The target is a DUF2442 domain-containing protein from Bacillales.

Target sequence: MYSFKSAVGQMLIYFDKTFGQYALKIGDTVYEHHHSAESAADNVYMHSTGCYNWDSLEGVVETPSELSAWERL

Starting minibinder: QRRLSEEELERAIREKVENNSSEVMRTANNIQRNFEHEKEMAIAAARSHHHHGMSHAELERALEQIADRRESRLKQLFERRGRALEREIEAL

Predicted complex (target, then binder):
């Protein structure tokens, strides 16, 4: 499980057994499922997650450039 | 470390390409929705009495900048996911 405390809430990337994929959760909402955790982290970095509160902060906040910069839980 | 058969390798490559295509399409849709939302916000701001000073030219320029950012973001997406796919295939 990977964690990033962002300006819009805690982000989690974890394997969702129901979907057989990695979920991206921002705050209380799951926004995406990905085949890899790296893909989910890449969407966070590109501000292209489907969470407008986060996606609108491009160029305003610092963002981990890769999954290895996330906290491993 | 077990070596993949030719058939297993072809299947693994096909799966990675299919996964990449699906994720790229979904992410492109997110990008499009974000910029459509941004366009709506710009138009609403131009209509608001709190923004009496925004001219048609200013709105047009803002919409052009939004379109340029959308194009740049889509290019970034394709470049980043293309490189990621190449790395995944080479790791097989």
């Amino acid at each position: 499980m990977y964690s990033f405390k962002s300006a819009v809430g805690q982000m989690l990337i974890y394997f969702d057994k129901t979907f057989g994929q990695y979920a991206l959760k921002i705050g209380d909402t799951v926004y995406e499922h990905h085949h890899s955790a790296e893909s989910a982290a890449d969407n966070v970095y590109m501000h292209s997650t489907g969470c407008y509160n986060w996606d609108s902060l491009e160029g305003v906040v610092e963002t981990p450039s890769e999954l290895s910069a996330w906290e491993r839980l | 470390q077990r070596r993949l058969s030719e058939e297993e390798l072809e299947r693994a490559i096909r799966e990675k390409v299919e996964n990449n295509s699906s994720e790229v399409m979904r992410t492109a849709n997110n990008i499009q929705r974000n910029f459509e939302h941004e366009k709506e916000m710009a138009i609403a701001a131009a209509r608001s009495h709190h923004h009496h000073g925004m001219s048609h030219a200013e709105l047009e320029r803002a919409l052009e900048q939004i379109a340029d950012r959308r194009e740049s973001r889509l290019k970034q997406l394709f470049e980043r996911r293309g490189r990621a796919l190449e790395r995944e295939i080479e790791a097989l």

Every structure and binding outcome here comes from prediction, and nothing has been measured.

## Round 1

Gly53Ala/Arg70Met is predicted to be tolerated, doing about as well as the start. Neither the loop position 53 nor position 70 on the binder's second helix touches the target steadily, before or after. The starting design stays.

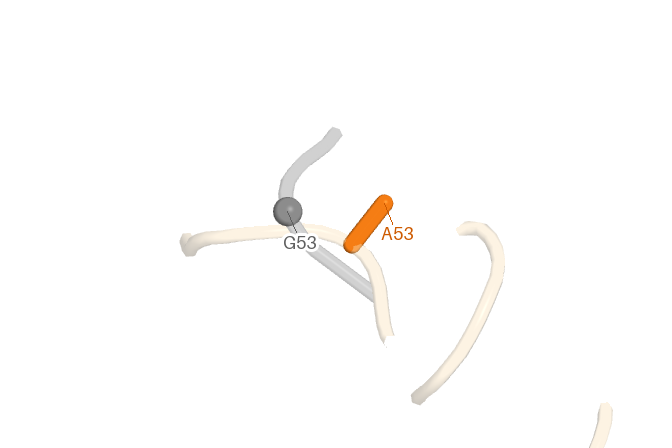
Gly53Ala, with no target residue near enough to draw; close-ups show old side chains in gray, new ones in orange and target residues in blue. In every panel, a dashed line is a polar contact in that particular model; the text follows the consensus of the predictions, so the two can differ.

## Round 2

Glu18Ala/Glu38Asp/Arg81Lys outperforms the start in silico and becomes the best design so far. On the first helix, Glu38 only grazed target Tyr52, while the shorter Asp38 packs against it and forms a hydrogen bond, a plausible source of the gain. On the second, Lys81 keeps the hydrogen bonds to target Ser39 and Asn43 but gives up the salt bridge to Asp42. Ala18 stays off the interface, and binder Glu88 gains a hydrogen bond to target His35.

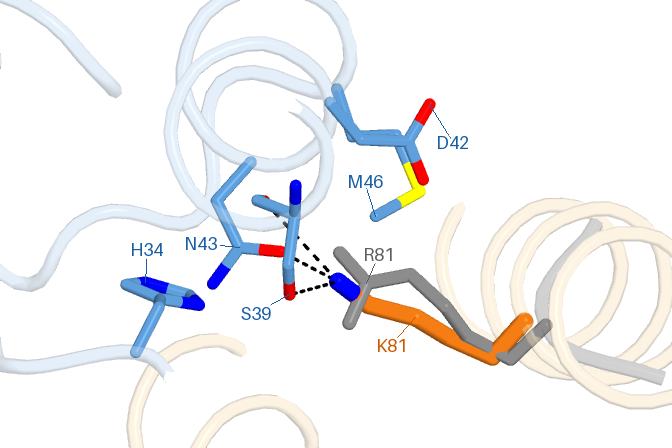
Arg81Lys beside target Ser39, Asp42 and Asn43.

## Round 3

Asn30Ala/Arg69Phe is expected to be a much weaker binder and is dropped. Asn30's amide, in the first helix, hydrogen-bonded to target Glu32 and the backbone of Ser48. Alanine can do neither and hardly reaches that loop. Phe69's new packing on target Glu58 apparently cannot compensate.

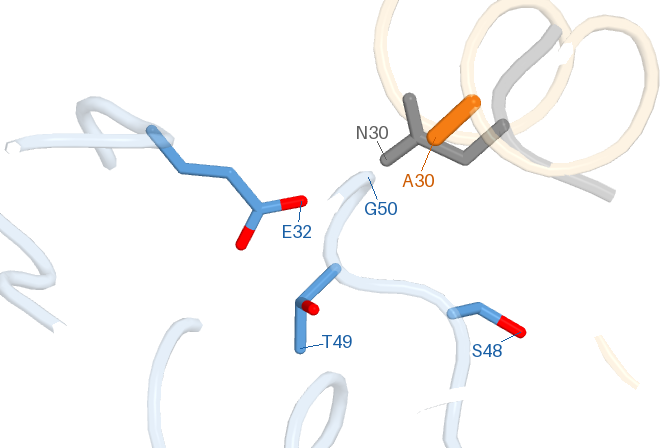
Asn30Ala with target Glu32, Ser48, Thr49 and Gly50.

## Round 4

With Leu77Phe/Arg80Lys/Glu88Arg, predicted affinity is far lower, so the round 2 design stays. Phe77 still packs on target Met46, and Arg88 still bonds to target His35. Lys80 keeps the salt bridge to target Asp42 but loses arginine's contacts with Tyr45, Met46 and the Ser65 backbone, suggesting that charge alone is not enough here. Neighboring Lys81 loses hydrogen bonds too.

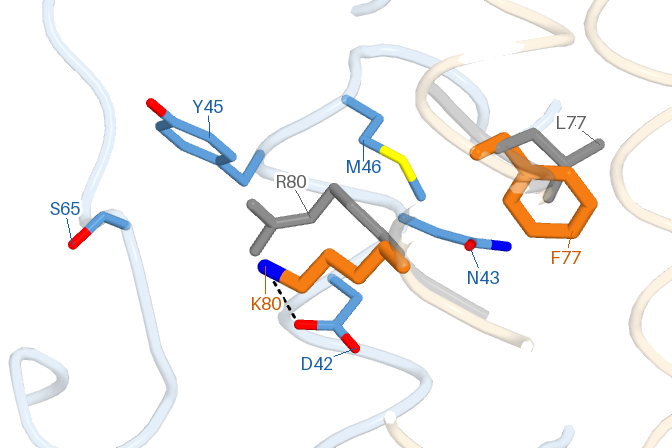
Arg80Lys and Leu77Phe near target Asp42, Tyr45 and Met46.

## Round 5

Arg69Tyr/Arg80His gives a poorer predicted binder and is not kept. Tyr69 gains a hydrogen bond to target Glu58. His80 still reaches target Asp42 and Met46, but this shorter, mostly neutral side chain trades the salt bridge for a hydrogen bond and loses Tyr45, which may outweigh that gain.

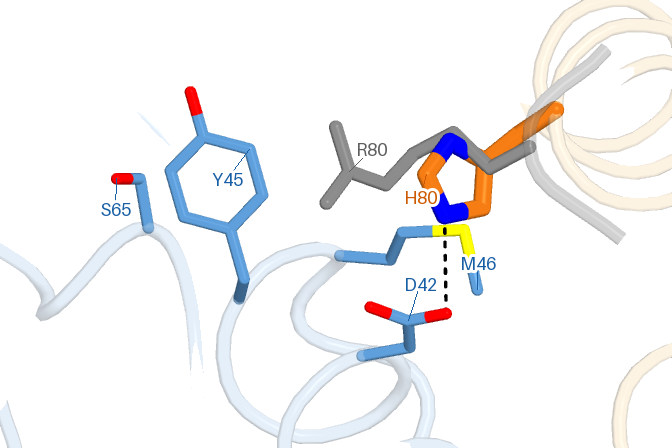
Arg80His with target Asp42, Tyr45, Met46 and Ser65.

## Round 6

Ile31Glu/Arg73Met/Lys81Met is predicted to be severely damaging and is discarded. No reliable complex emerges, so only the old contacts offer clues. Methionine can reproduce neither Arg73's salt bridge to target Glu58 nor Lys81's bonds to Ser39 and Asn43, and Glu31 brings a charge where isoleucine rested on target Ser48.

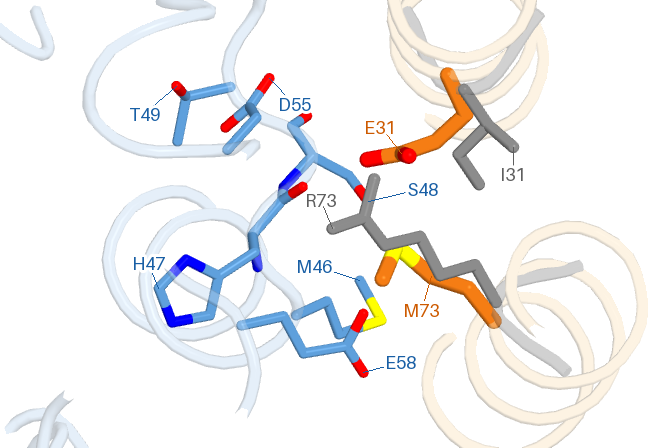
Arg73Met and Ile31Glu overlaid on the earlier pose, near target Ser48, Asp55 and Glu58.

## Round 7

Asn30Ser/Asp38Ser underperforms badly in silico and is set aside. Ser30 bonds to the backbone of target Gly50 but loses asparagine's links to Glu32 and Ser48, while Ser38 only brushes target Tyr52. Serine is polar, but seems too short for these jobs.

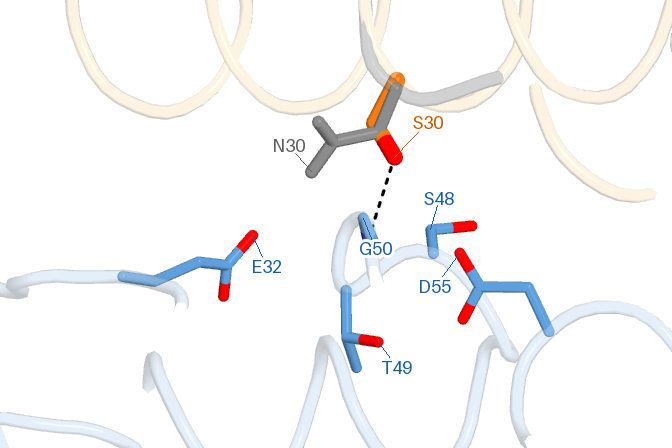
Asn30Ser with target Glu32, Ser48 and Gly50.

## Round 8

His37Tyr/Arg73Thr/Gln76Phe leaves predicted affinity about level, so the round 2 design remains. Tyr37 packs on target Tyr52 as histidine did. Thr73 replaces the salt bridge to target Glu58 with a hydrogen bond, and Phe76 covers target Tyr45 as well as Met46. Gains and losses may cancel.

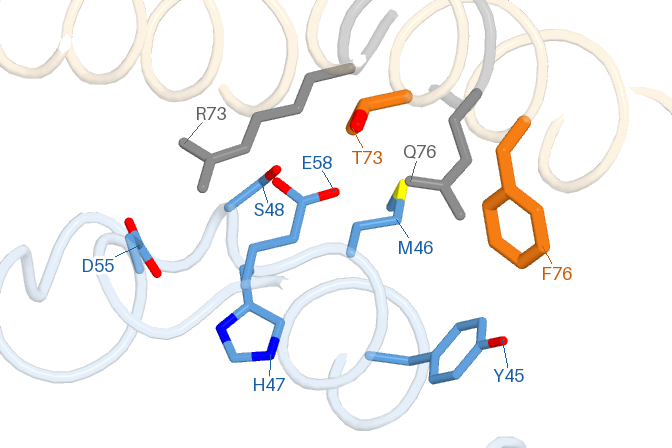
Arg73Thr and Gln76Phe near target Tyr45, Met46 and Glu58.

## Round 9

Glu23Lys/Thr27Val/His37Phe is a far poorer predicted binder and is dropped. The modelled placement is too uncertain to read new contacts. Glu23 had hydrogen-bonded to target His35 and Ser39, and lysine reverses its charge. Valine lacks the hydroxyl that Thr27 offered target Asn43. Either could matter, as could swapping the ring that lay against target Tyr52.

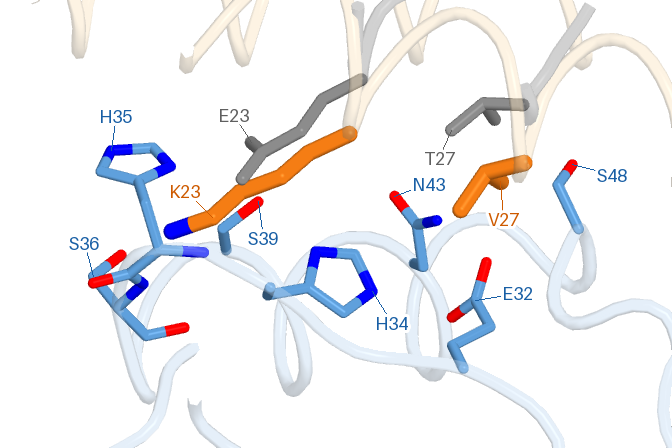
Thr27Val and Glu23Lys overlaid on the earlier pose, beside target His35, Ser39 and Asn43.

## Round 10

Predicted affinity falls sharply with Arg26Leu/Arg73His/Gln76Tyr, which is not kept. Again there is no trustworthy pose. Leucine cannot make Arg26's hydrogen bond to the backbone of target His33, His73 is unlikely to preserve the Glu58 salt bridge, and Tyr76 adds bulk by target Met46. Since round 8 tolerates losing that bridge and placing a ring at 76, position 26 is a reasonable suspect.

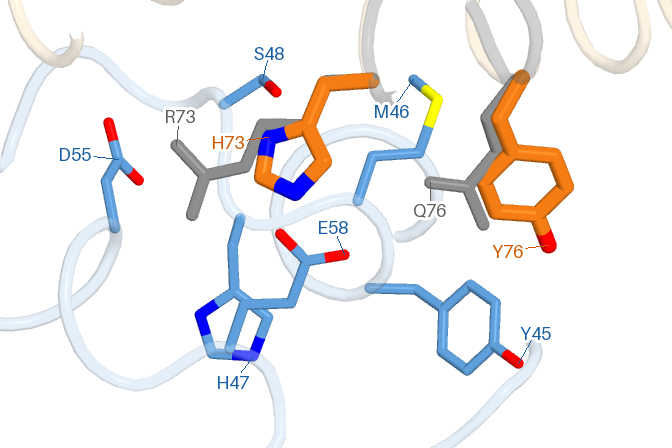
Arg73His and Gln76Tyr overlaid on the earlier pose, near target Tyr45, Met46 and Glu58.

## Round 11

Asn19Ala/Arg83Ala is predicted to be advantageous and becomes the best design so far. Ala19 packs on target His35 as asparagine did, position 83 has no lasting contact either way, and binder Arg73 loses a hydrogen bond to the target Asp55 backbone. The contacts do not explain the gain, though alanine generally favors helices.

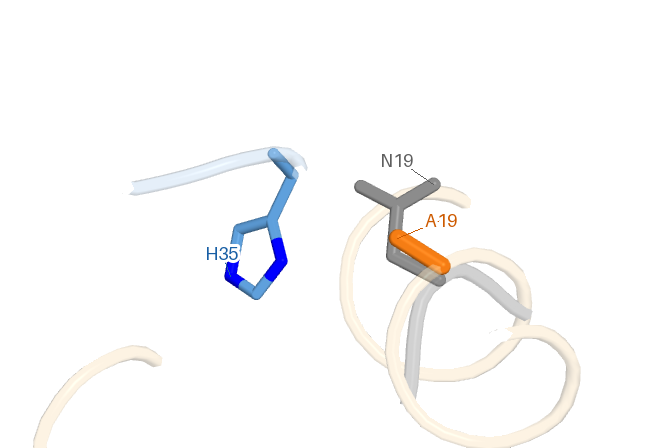
Asn19Ala next to target His35.

## Round 12

Arg26Asp/Asn34Ser/Arg80Asn underperforms heavily in silico, so the round 11 design stays. No dependable pose is found. The changes shorten three side chains that reached the target: Arg26 to the His33 backbone, Asn34 to Asp55, and Arg80 to Asp42, Tyr45 and Met46. Their individual costs cannot be separated.

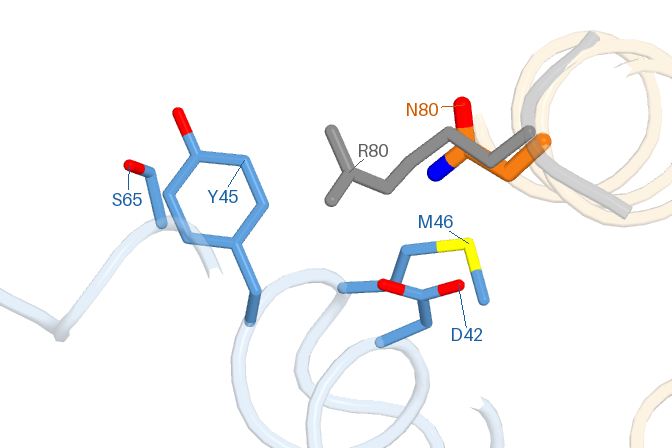
Arg80Asn with target Asp42, Tyr45 and Met46.

## Round 13

Lys16Leu/His50Glu/Arg73Lys is expected to be a stronger binder and takes over as the best design so far. Lys73 retains the salt bridge to target Glu58 and adds hydrogen bonds to Ser48 and the Met46 backbone, while binder Asn30 picks up target Thr49. This closer fit may explain the gain, despite a few contacts lost elsewhere. Leu16 just grazes target His35, and the binder's loop residue Glu50 has no steady contact.

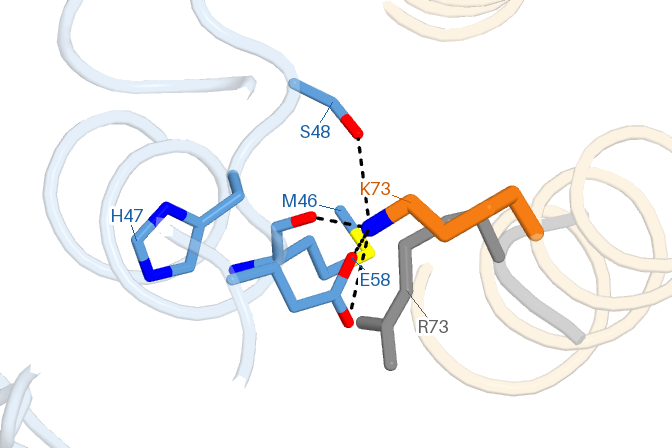
Arg73Lys among target Met46, His47, Ser48 and Glu58.

## Round 14

Arg80Tyr/Lys81Leu is predicted to be highly damaging and is discarded. Neither new residue holds a contact, and the binder shifts on the target. Losing both cations removes the links to target Asp42, Ser39 and Asn43, which probably anchor the second helix.

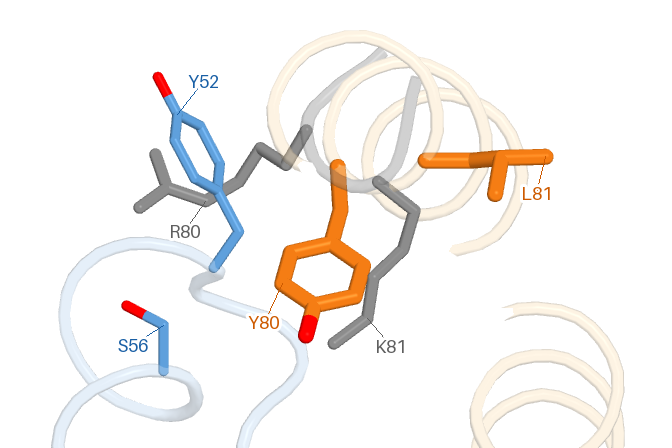
Arg80Tyr and Lys81Leu with the old binder overlaid on the new pose, showing target Tyr52 and Ser56.

## Round 15

For Glu23Lys/Gln76Phe, predicted affinity is much lower, and the round 13 design stays. Lys23 bonds to target Ser39 but loses glutamate's hold on His34 and His35, and binder Ala19 and Arg26 lose their contacts too. Phe76 packs on target Tyr45 and Met46 as in the tolerated round 8 variant, so the charge reversal is the likelier cause.

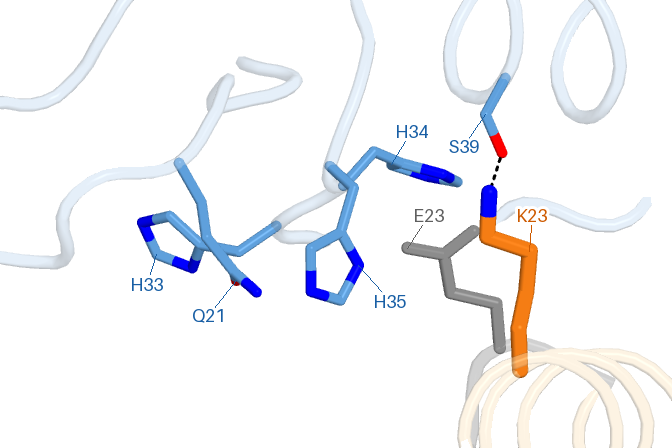
Glu23Lys near target His33, His34, His35 and Ser39.

## Round 16

Asp38Asn/Gln76Asn/Arg80Glu makes a much poorer predicted binder and is dropped. No pose is convincing. Glu80 would set a negative charge beside target Asp42, turning attraction into likely repulsion. Neutralizing Asp38 by target Tyr52 and shortening Gln76 by Met46 may also contribute.

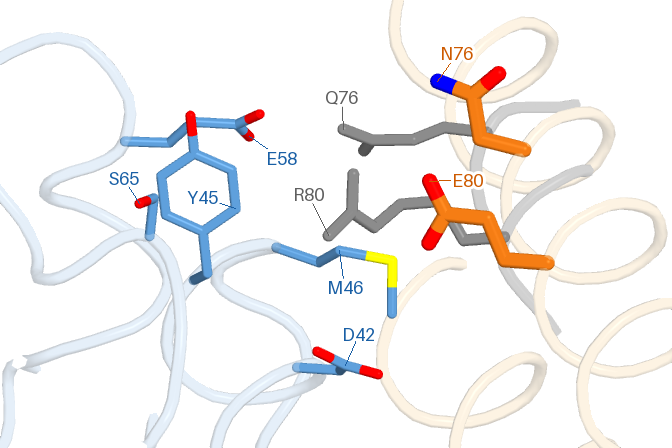
Arg80Glu and Gln76Asn with target Asp42, Tyr45 and Met46.

## Round 17

Leu16Thr/Glu23Tyr is expected to bind far more weakly and is not kept. Tyr23 still packs on target His34 and His35 and bonds to the latter's backbone, but the hydrogen bonds to the His35 and Ser39 side chains disappear. Thr16 loses only a marginal contact, so the missing carboxylate probably matters more.

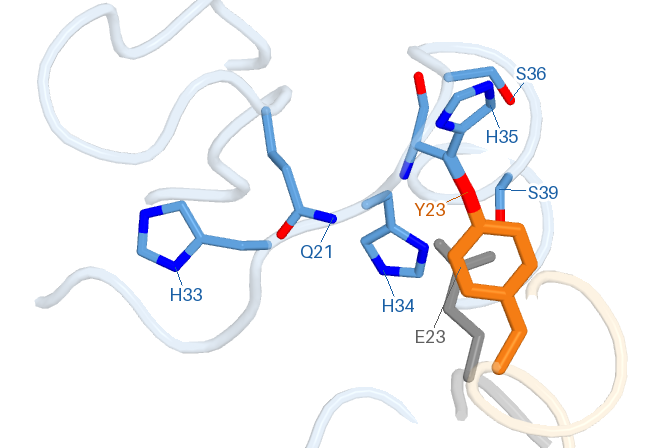
Glu23Tyr with target His34, His35 and Ser39.

## Round 18

Asn30Ser/Asp38Glu/Lys73Arg underperforms in silico and is set aside. Ser30 loses the bonds to target Glu32, Ser48 and Thr49, and Glu38 scarcely meets target Tyr52. Arg73 keeps the Glu58 salt bridge but swaps its bonds to target Met46 and Ser48 for one to the His47 backbone. Contacts regained by binder Leu77, Arg80 and Lys81 may soften the loss.

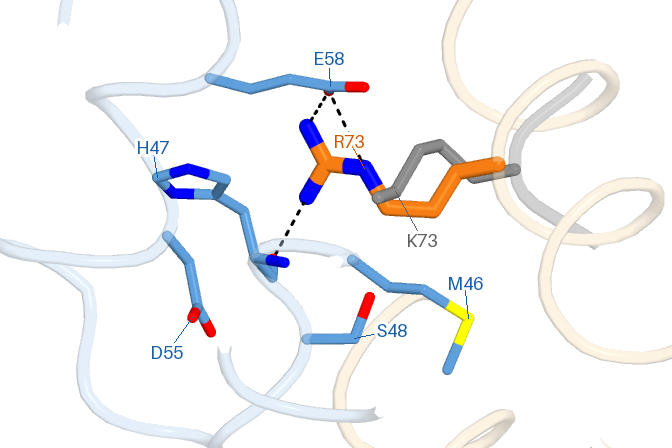
Lys73Arg with target Met46, His47, Ser48 and Glu58.

## What the predictions favor

The best design overall comes from round 13 and carries Lys16Leu/Glu18Ala/Asn19Ala/Glu38Asp/His50Glu/Arg73Lys/Arg81Lys/Arg83Ala. It is a far better predicted binder than the start, with a confidently modelled interface.

Final sequence: QRRLSEEELERAIRELVAANSSEVMRTANNIQRNFEHDKEMAIAAARSHEHHGMSHAELERALEQIADRRESKLKQLFERKGAALEREIEAL

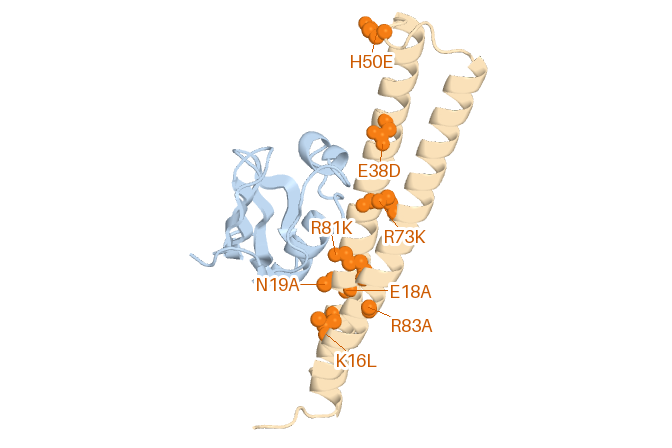
The final complex, with the target pale blue, the binder pale orange and side chains that differ from the start as orange spheres.

Because changes always came in groups, the preferences at single positions are inferences. On the binder's first helix, the predictions favor precisely fitted polar groups: a carboxylate at 23 for target His35 and Ser39, an amide at 30 for Glu32 and the Ser48 to Gly50 loop, and a short acid at 38 for Tyr52. Arg26, Thr27 and Asn34 add hydrogen bonds to target His33, Asn43 and Asp55.

On the second helix, they favor long cations. Arg80 both pairs with target Asp42 and packs on Tyr45 and Met46, Lys81 bonds to Ser39 and Asn43, and Lys73 links Glu58 to Met46 and Ser48. Position 73 seems more forgiving, since threonine is tolerated there alongside Tyr37 and Phe76.

The predictions argue against shrinking Asn30, replacing Glu23 or Arg80, and putting hydrophobic side chains where Arg26 and Lys81 make hydrogen bonds.